Designing a nanobody against a PemK domain-containing protein

The site on this PemK domain-containing protein is made mostly of loops, where aromatic rings and prolines lie beside charged side chains and exposed backbone. A binder has to cover the nonpolar surface without leaving the neighbouring polar groups stripped of water and short of partners.

Target sequence: MAVFSKLSTALRNLLAPRRTNAPRQDKAHPRNAESVTREVDPSTIRDIQISYSPFADGRADAGEIVWTWVPYEEDDGRGKDRPVLVVARASANRVYAVKLTSRSHIGDRNYQPIGSGAWDSQRRPSWVDLDQMYSVHDDGLRREASALEPQRFADVAKSLQRRYGWGIDM

Starting nanobody: EVQLVESGGGLVQPGGSLRLSCAASDYLDSNSIMGWYRQAPGKGREFVAAIYFDVRTKYADSVKGRFTISRDNSKNTVYLQMNSLRAEDTAVYYCAALVFRGGSRLYWGQGTQVTVSS

Backbone model:
Amino acid sequence: MAVFSKLSTALRNLLAPRRTNAPRQDKAHPRNAESVTREVDPSTIRDIQISYSPFADGRADAGEIVWTWVPYEEDDGRGKDRPVLVVARASANRVYAVKLTSRSHIGDRNYQPIGSGAWDSQRRPSWVDLDQMYSVHDDGLRREASALEPQRFADVAKSLQRRYGWGIDM
Amino acid sequence: EVQLVESGGGLVQPGGSLRLSCAASDYLDSNSIMGWYRQAPGKGREFVAAIYFDVRTKYADSVKGRFTISRDNSKNTVYLQMNSLRAEDTAVYYCAALVFRGGSRLYWGQGTQVTVSS
Repeated sequence: MAVFSKLSTALRNLLAPRRTNAPRQDKAHPRNAESVTREVDPSTIRDIQISYSPFADGRADAGEIVWTWVPYEEDDGRGKDRPVLVVARASANRVYAVKLTSRSHIGDRNYQPIGSGAWDSQRRPSWVDLDQMYSVHDDGLRREASALEPQRFADVAKSLQRRYGWGIDM
Repeated sequence: EVQLVESGGGLVQPGGSLRLSCAASDYLDSNSIMGWYRQAPGKGREFVAAIYFDVRTKYADSVKGRFTISRDNSKNTVYLQMNSLRAEDTAVYYCAALVFRGGSRLYWGQGTQVTVSS
């Protein structure tokens, strides 16, 4: 019954049970080096327009929470699978995304609270790390039926705008 | 659980118009995102239009200027007004809703056939 498109495949993935309670660690390096997630310095990015458009096409878009393998700093072929919030399209095949964590950061201005959601199997309160940004290739992410609701995303967008001067196009 | 029921499909001549409706079985607040997708025979399902926060809309390039999505929250219904229809618009049209209660969840309708033929 292969009657579904790329979007239909993504929909099946959205309905699949999640296997993990936490990001996987020590995952092997992706087979395609061009699709490896890279950390980027947000202060070097000048032209971001943050928008909210989850599920607007067959690719991961701003507002979605996705999983991506991130190599360790040692660059020894090891890495960790991490949940990240997509905030903008960076190029034809890459998005900018910010790191999520379930470690408490109450009162820490470097973190934006985003509440609880399906991105954490234990539904723990979570934060966005405003200093941890990634460039994520469309082939280097896995969509898991997860998006941040509009008001919570707006709070993240405002925090990023205050911190880095980026535009918001809602 | 939300059930989505499409209506308004049918046979129409090129240049004609149709209005699709999609009713939700339960209320959908303004944070819910509703949209339309379509699937032509032998092709993948493609995005058509979405309405965010009952105000902002997005359209596929192939339908911009011809299709209009709108929403009536009092009836839990989203509409797709399709004007200047072309043969390439022939497809099964699916309603979709992204609902944020208890975490994000994407719901699909069963689809309604639109056929544009001379």

Numbering runs sequentially along each chain rather than by an antibody scheme, and residues belong to the nanobody unless marked as the target's. Every structure and outcome here is a prediction model's reading of the interface, with no experiment behind it. Each variant is compared with the parent sequence, the best design so far.

Y52→R + G102→W, in CDR2 and CDR3, ranks far lower. In the parent sequence, Y52 lies against target S53 and hydrogen-bonds to the backbone of target P54, while the G102 backbone bonds to target R123. The variant cannot be placed reliably. Trading an aromatic ring for a charge may be costly, but the tryptophan could also be responsible.

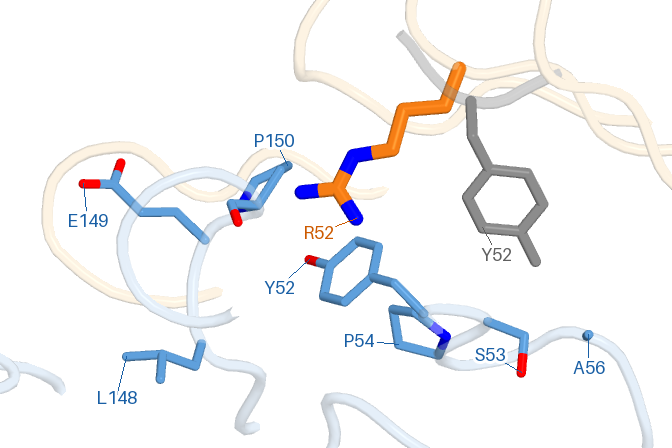
Y52→R overlaid on the earlier pose near target Y52, S53 and P54, with the old side chain gray, the new one orange and target residues blue. The close-ups each come from a single predicted structure, whose polar contacts are dashed; some don't hold up in repeat predictions, and the text doesn't count them.

G103→E, in CDR3, leaves predicted binding about unchanged. Glycine only grazes target R123, whereas glutamate forms a salt bridge with it in a shifted pose. The charge pair may only just repay the cost of shedding water. The replacement is not kept.

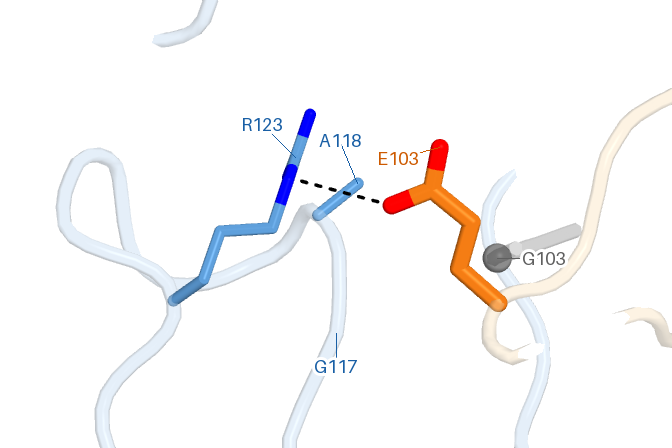
G103→E beside target G117, A118 and R123.

I33→V + R56→W, in CDR1 and CDR2, ranks worse. Beforehand, I33 rests on target P54 and R56 hydrogen-bonds to the backbone of target Y52. Valine shortens one side chain and tryptophan broadens the other, but without a dependable pose the cause remains open.

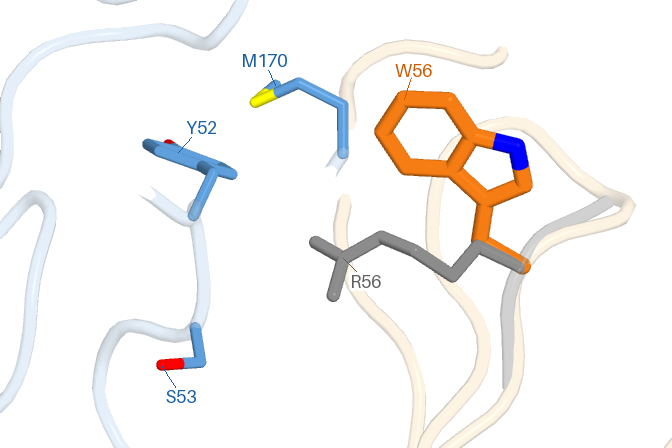
R56→W overlaid on the earlier pose, with target Y52, S53 and M170.

L98→M + L106→Y, both in CDR3, ranks about level with the parent sequence, which stays. Position 98 switches from target F55 to target A147. Where L106 skims target L14, tyrosine meets target L15, F55 and A145. The pose moves, bringing I33 and framework Y37 against target F55 but breaking the bond from Y52 to target P54. Gains and losses plausibly cancel.

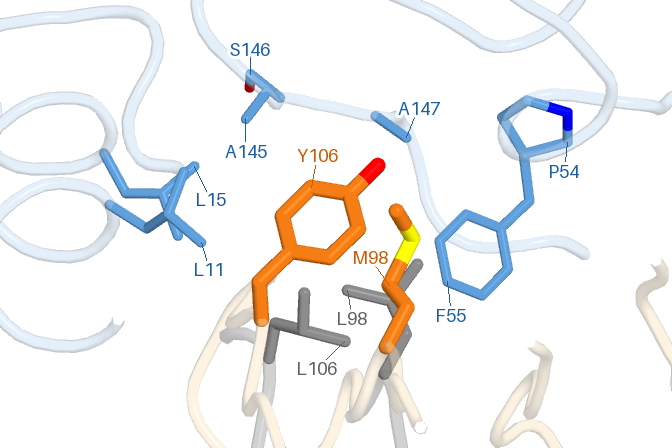
L98→M + L106→Y among target L15, F55, A145 and A147.

Y52→F + F53→R + S104→G is less likely to bind, by the model. In CDR2, it removes the hydroxyl from Y52, which bonds to target P54, and puts a charge where F53 covers target Y52 and P150. In CDR3, it removes the serine that bonds to the backbone of target A147. No trustworthy pose emerges, and any of these changes could contribute.

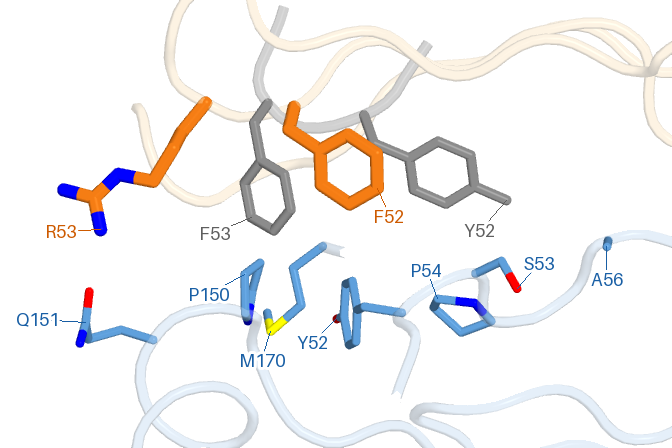
Y52→F + F53→R near target Y52, P54 and P150.

R56→I alone is predicted to be harmful. Isoleucine cannot reproduce arginine's hydrogen bond to the backbone of target Y52, and its branching close to the main chain may fit poorly here. The new pose is too uncertain to confirm either idea.

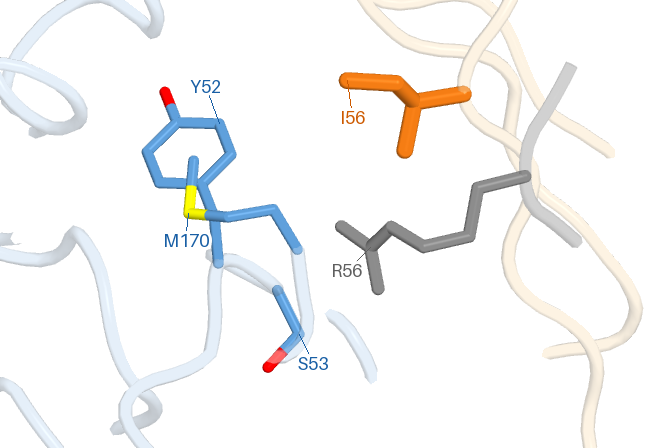
R56→I with target Y52, S53 and M170.

F53→L + G103→E + L106→R ranks higher and becomes the parent sequence. In a shifted pose, L53 keeps contact with target P150 but leaves target Y52. E103 lies against target A118 and pairs with target R123, while position 106 exchanges a faint contact with target L14 for one with target F55. Since G103→E alone is neutral, the gain probably needs at least one of its companions.

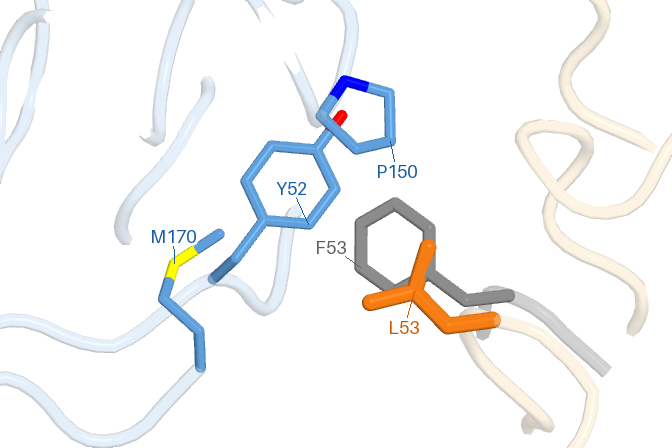
F53→L beside target Y52, P150 and M170.

With N31→I + I33→M, both in CDR1, predicted binding is sharply reduced. In the parent sequence, N31 sits against target P150 and I33 against target Y52 and P54. The variant has no convincing placement. This surface may prefer a polar residue at 31, a compact branched one at 33, or both.

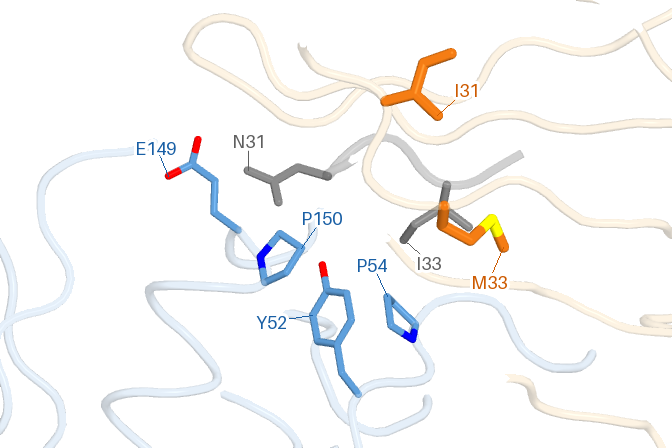
N31→I + I33→M near target Y52, P54, E149 and P150.

D54→A + G102→R improves predicted binding and is carried forward. Position 54, in CDR2, has no lasting target contact before or after. G102 only brushes target S116 and G117, whereas R102 hydrogen-bonds to target R123 through its backbone, so the new charge is no evident explanation. Elsewhere, N31 gains a bond to target E149, and A50 and Y52 close onto target F55. I33 leaves target P54, L98 leaves target F55, and S104 loses a bond to target A145. Neither replacement can be credited separately.

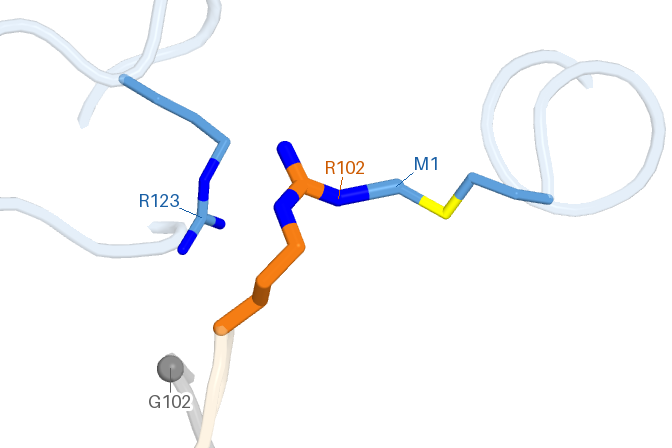
G102→R with target M1 and R123.

L53→F + L98→V ranks lower. The ring adds target Y52 and M170 to leucine's contact with target P150, and valine reaches target F55, where L98 only skirts target P54 and A147. However, the pose shifts. Although Y52 regains its bond to target P54, I33 leaves target F55 and P150, and N31 loses its bond to the backbone of target Q151. These CDR1 losses may outweigh the added packing.

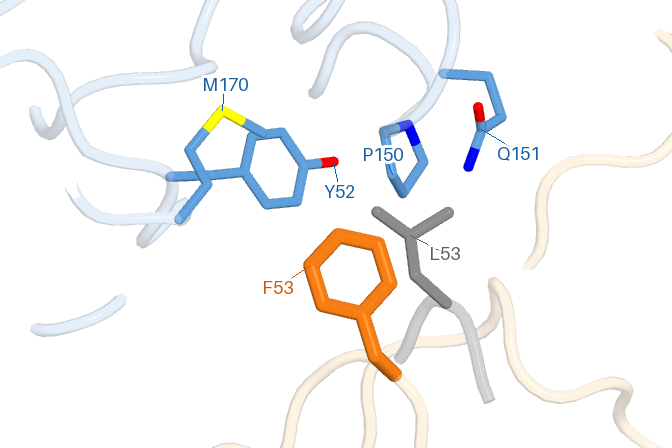
L53→F among target Y52, P150, Q151 and M170.

L53→G + L98→R + S104→E is much less likely to bind, by the model. Glycine gives up the side chain lying on target P150. The other replacements put charges where L98 lightly meets target P54 and A147 and where S104 borders target A145 to A147. Lost packing and unpaired charges are plausible causes, though there is no reliable pose to inspect.

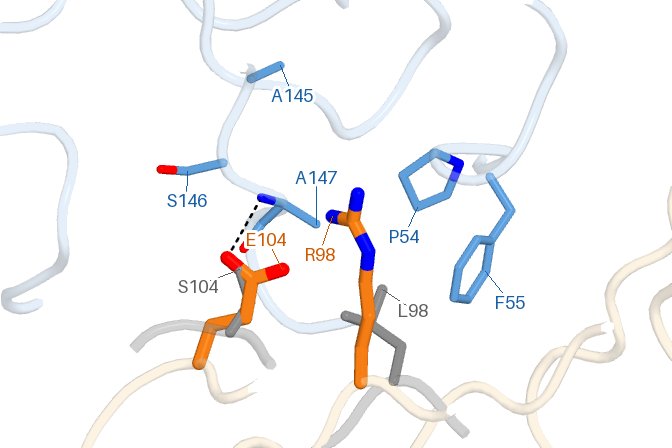
L98→R + S104→E near target P54, F55 and A145 to A147.

N31→K + R56→M is predicted to be harmless but brings no gain, and is not kept. N31 hydrogen-bonds to target E149 and the backbone of target Q151, whereas lysine makes only glancing contact with target E149 and P150. Methionine keeps arginine's packing against target M170 without its bond to that residue's backbone. A new bond from S104 to the backbone of target A147 may help compensate.

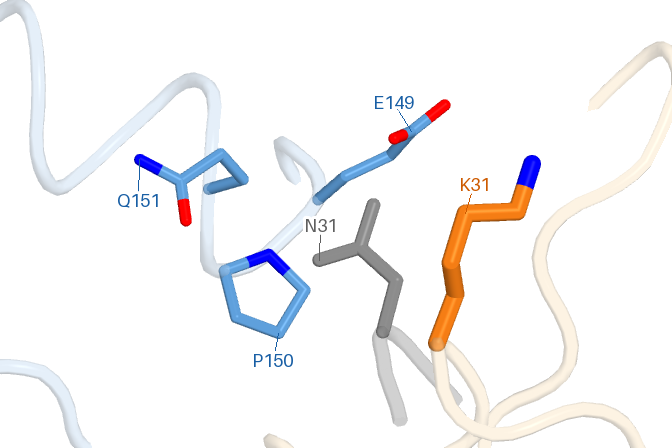
N31→K beside target E149, P150 and Q151.

F100→Y + E103→V, both in CDR3, reduces predicted binding. Tyrosine covers target A147 to P150 as phenylalanine does, and adds a bond to the backbone of target A147. E103 is by now only loosely in touch with target R123, as is valine. The pose shifts, costing the packing of Y37 on target F55 and a bond from R106 to the backbone of target P54, which may matter more than the added bond.

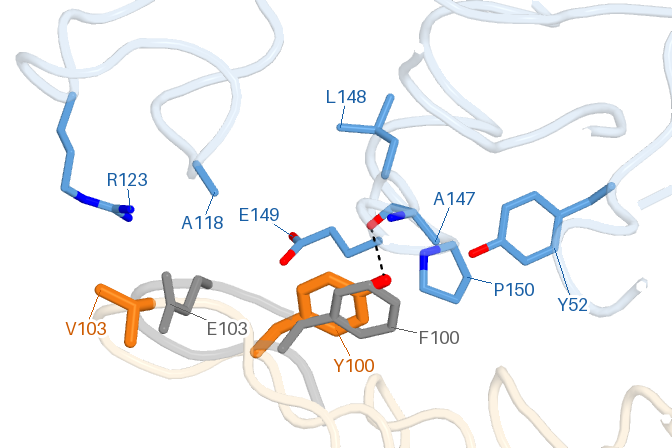
F100→Y + E103→V with target R123 and A147 to P150.

N31→D ranks worse. Aspartate has nearly the shape of asparagine, but replaces a hydrogen-bond donor with a negative charge close to target E149. The bonds to target E149 and Q151 disappear, though S104 gains bonds to the backbone of target A145 and A147. Repulsion is the likely cause, since the lysine variant also loses the asparagine's bonds yet holds its rank.

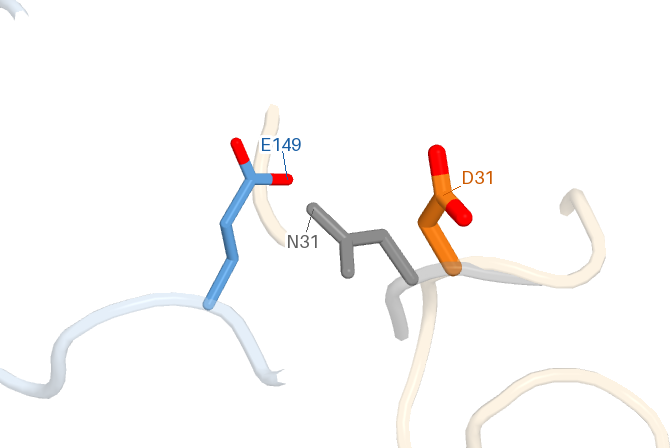
N31→D beside target E149, with the old binder overlaid on the new pose.

R56→F is predicted to be helpful and joins the parent sequence. Phenylalanine still lies against target M170, although arginine's bond to that backbone goes, as does the bond from R106 to target P54. A flat nonpolar ring probably suits the methionine side chain. Hydrophobicity alone is no rule here: the R56→M variant is neutral, and the isoleucine and tryptophan variants rank lower on the starting sequence, where position 56 has a different partner.

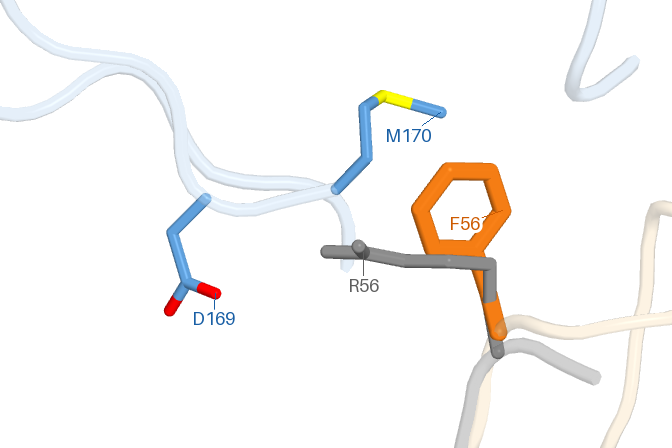
R56→F next to target D169 and M170.

A54→G leaves the ranking essentially unchanged. Neither residue holds a stable contact with the target, so the methyl group appears to matter little. Alanine stays.

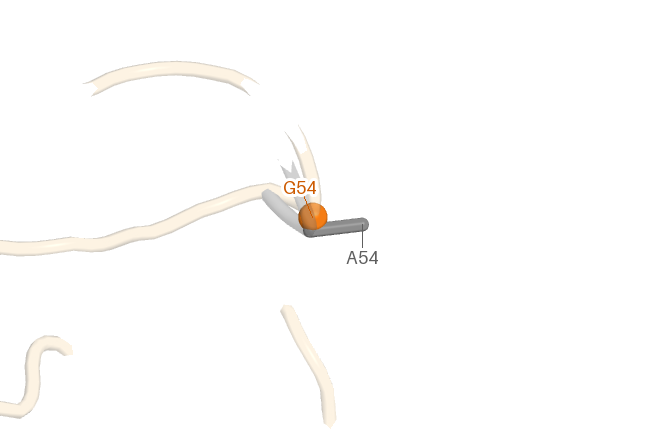
A54→G, with no target residue close enough to draw.

The best design carries F53→L + D54→A + R56→F + G102→R + G103→E + L106→R. It ranks far higher than the start, and its interface is predicted with confidence.

Final nanobody: EVQLVESGGGLVQPGGSLRLSCAASDYLDSNSIMGWYRQAPGKGREFVAAIYLAVFTKYADSVKGRFTISRDNSKNTVYLQMNSLRAEDTAVYYCAALVFRRESRRYWGQGTQVTVSS

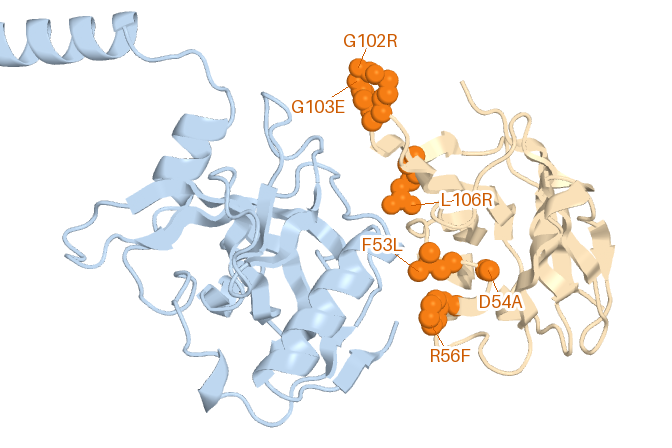
The final complex, with the target pale blue, the nanobody pale orange and side chains that differ from the start as orange spheres.

The predictions favor nonpolar cover for target F55 and P150. I33, Y37, F47, A50, Y52 and K58 surround the former, while I33, Y52, L53 and F100 meet the latter. The favored pattern has branched aliphatic side chains at 33 and 53, tyrosine at 52, and phenylalanine at 100 and 56. The ring at 56, against target M170, is the only gain traced to a single replacement.

Around this patch, the predictions favor a neutral amide at 31 for target E149 and Q151, and bonds to the target backbone from Y37 and K58. The backbone at 102 meets target R123, and position 54 accepts alanine or glycine. They argue against an acid at 31 and, less certainly because the replacements come in groups, against arginine at 52, 53 or 98. An added contact is no assurance of better predicted binding, especially when the nanobody shifts and loses existing packing on target F55 or P150.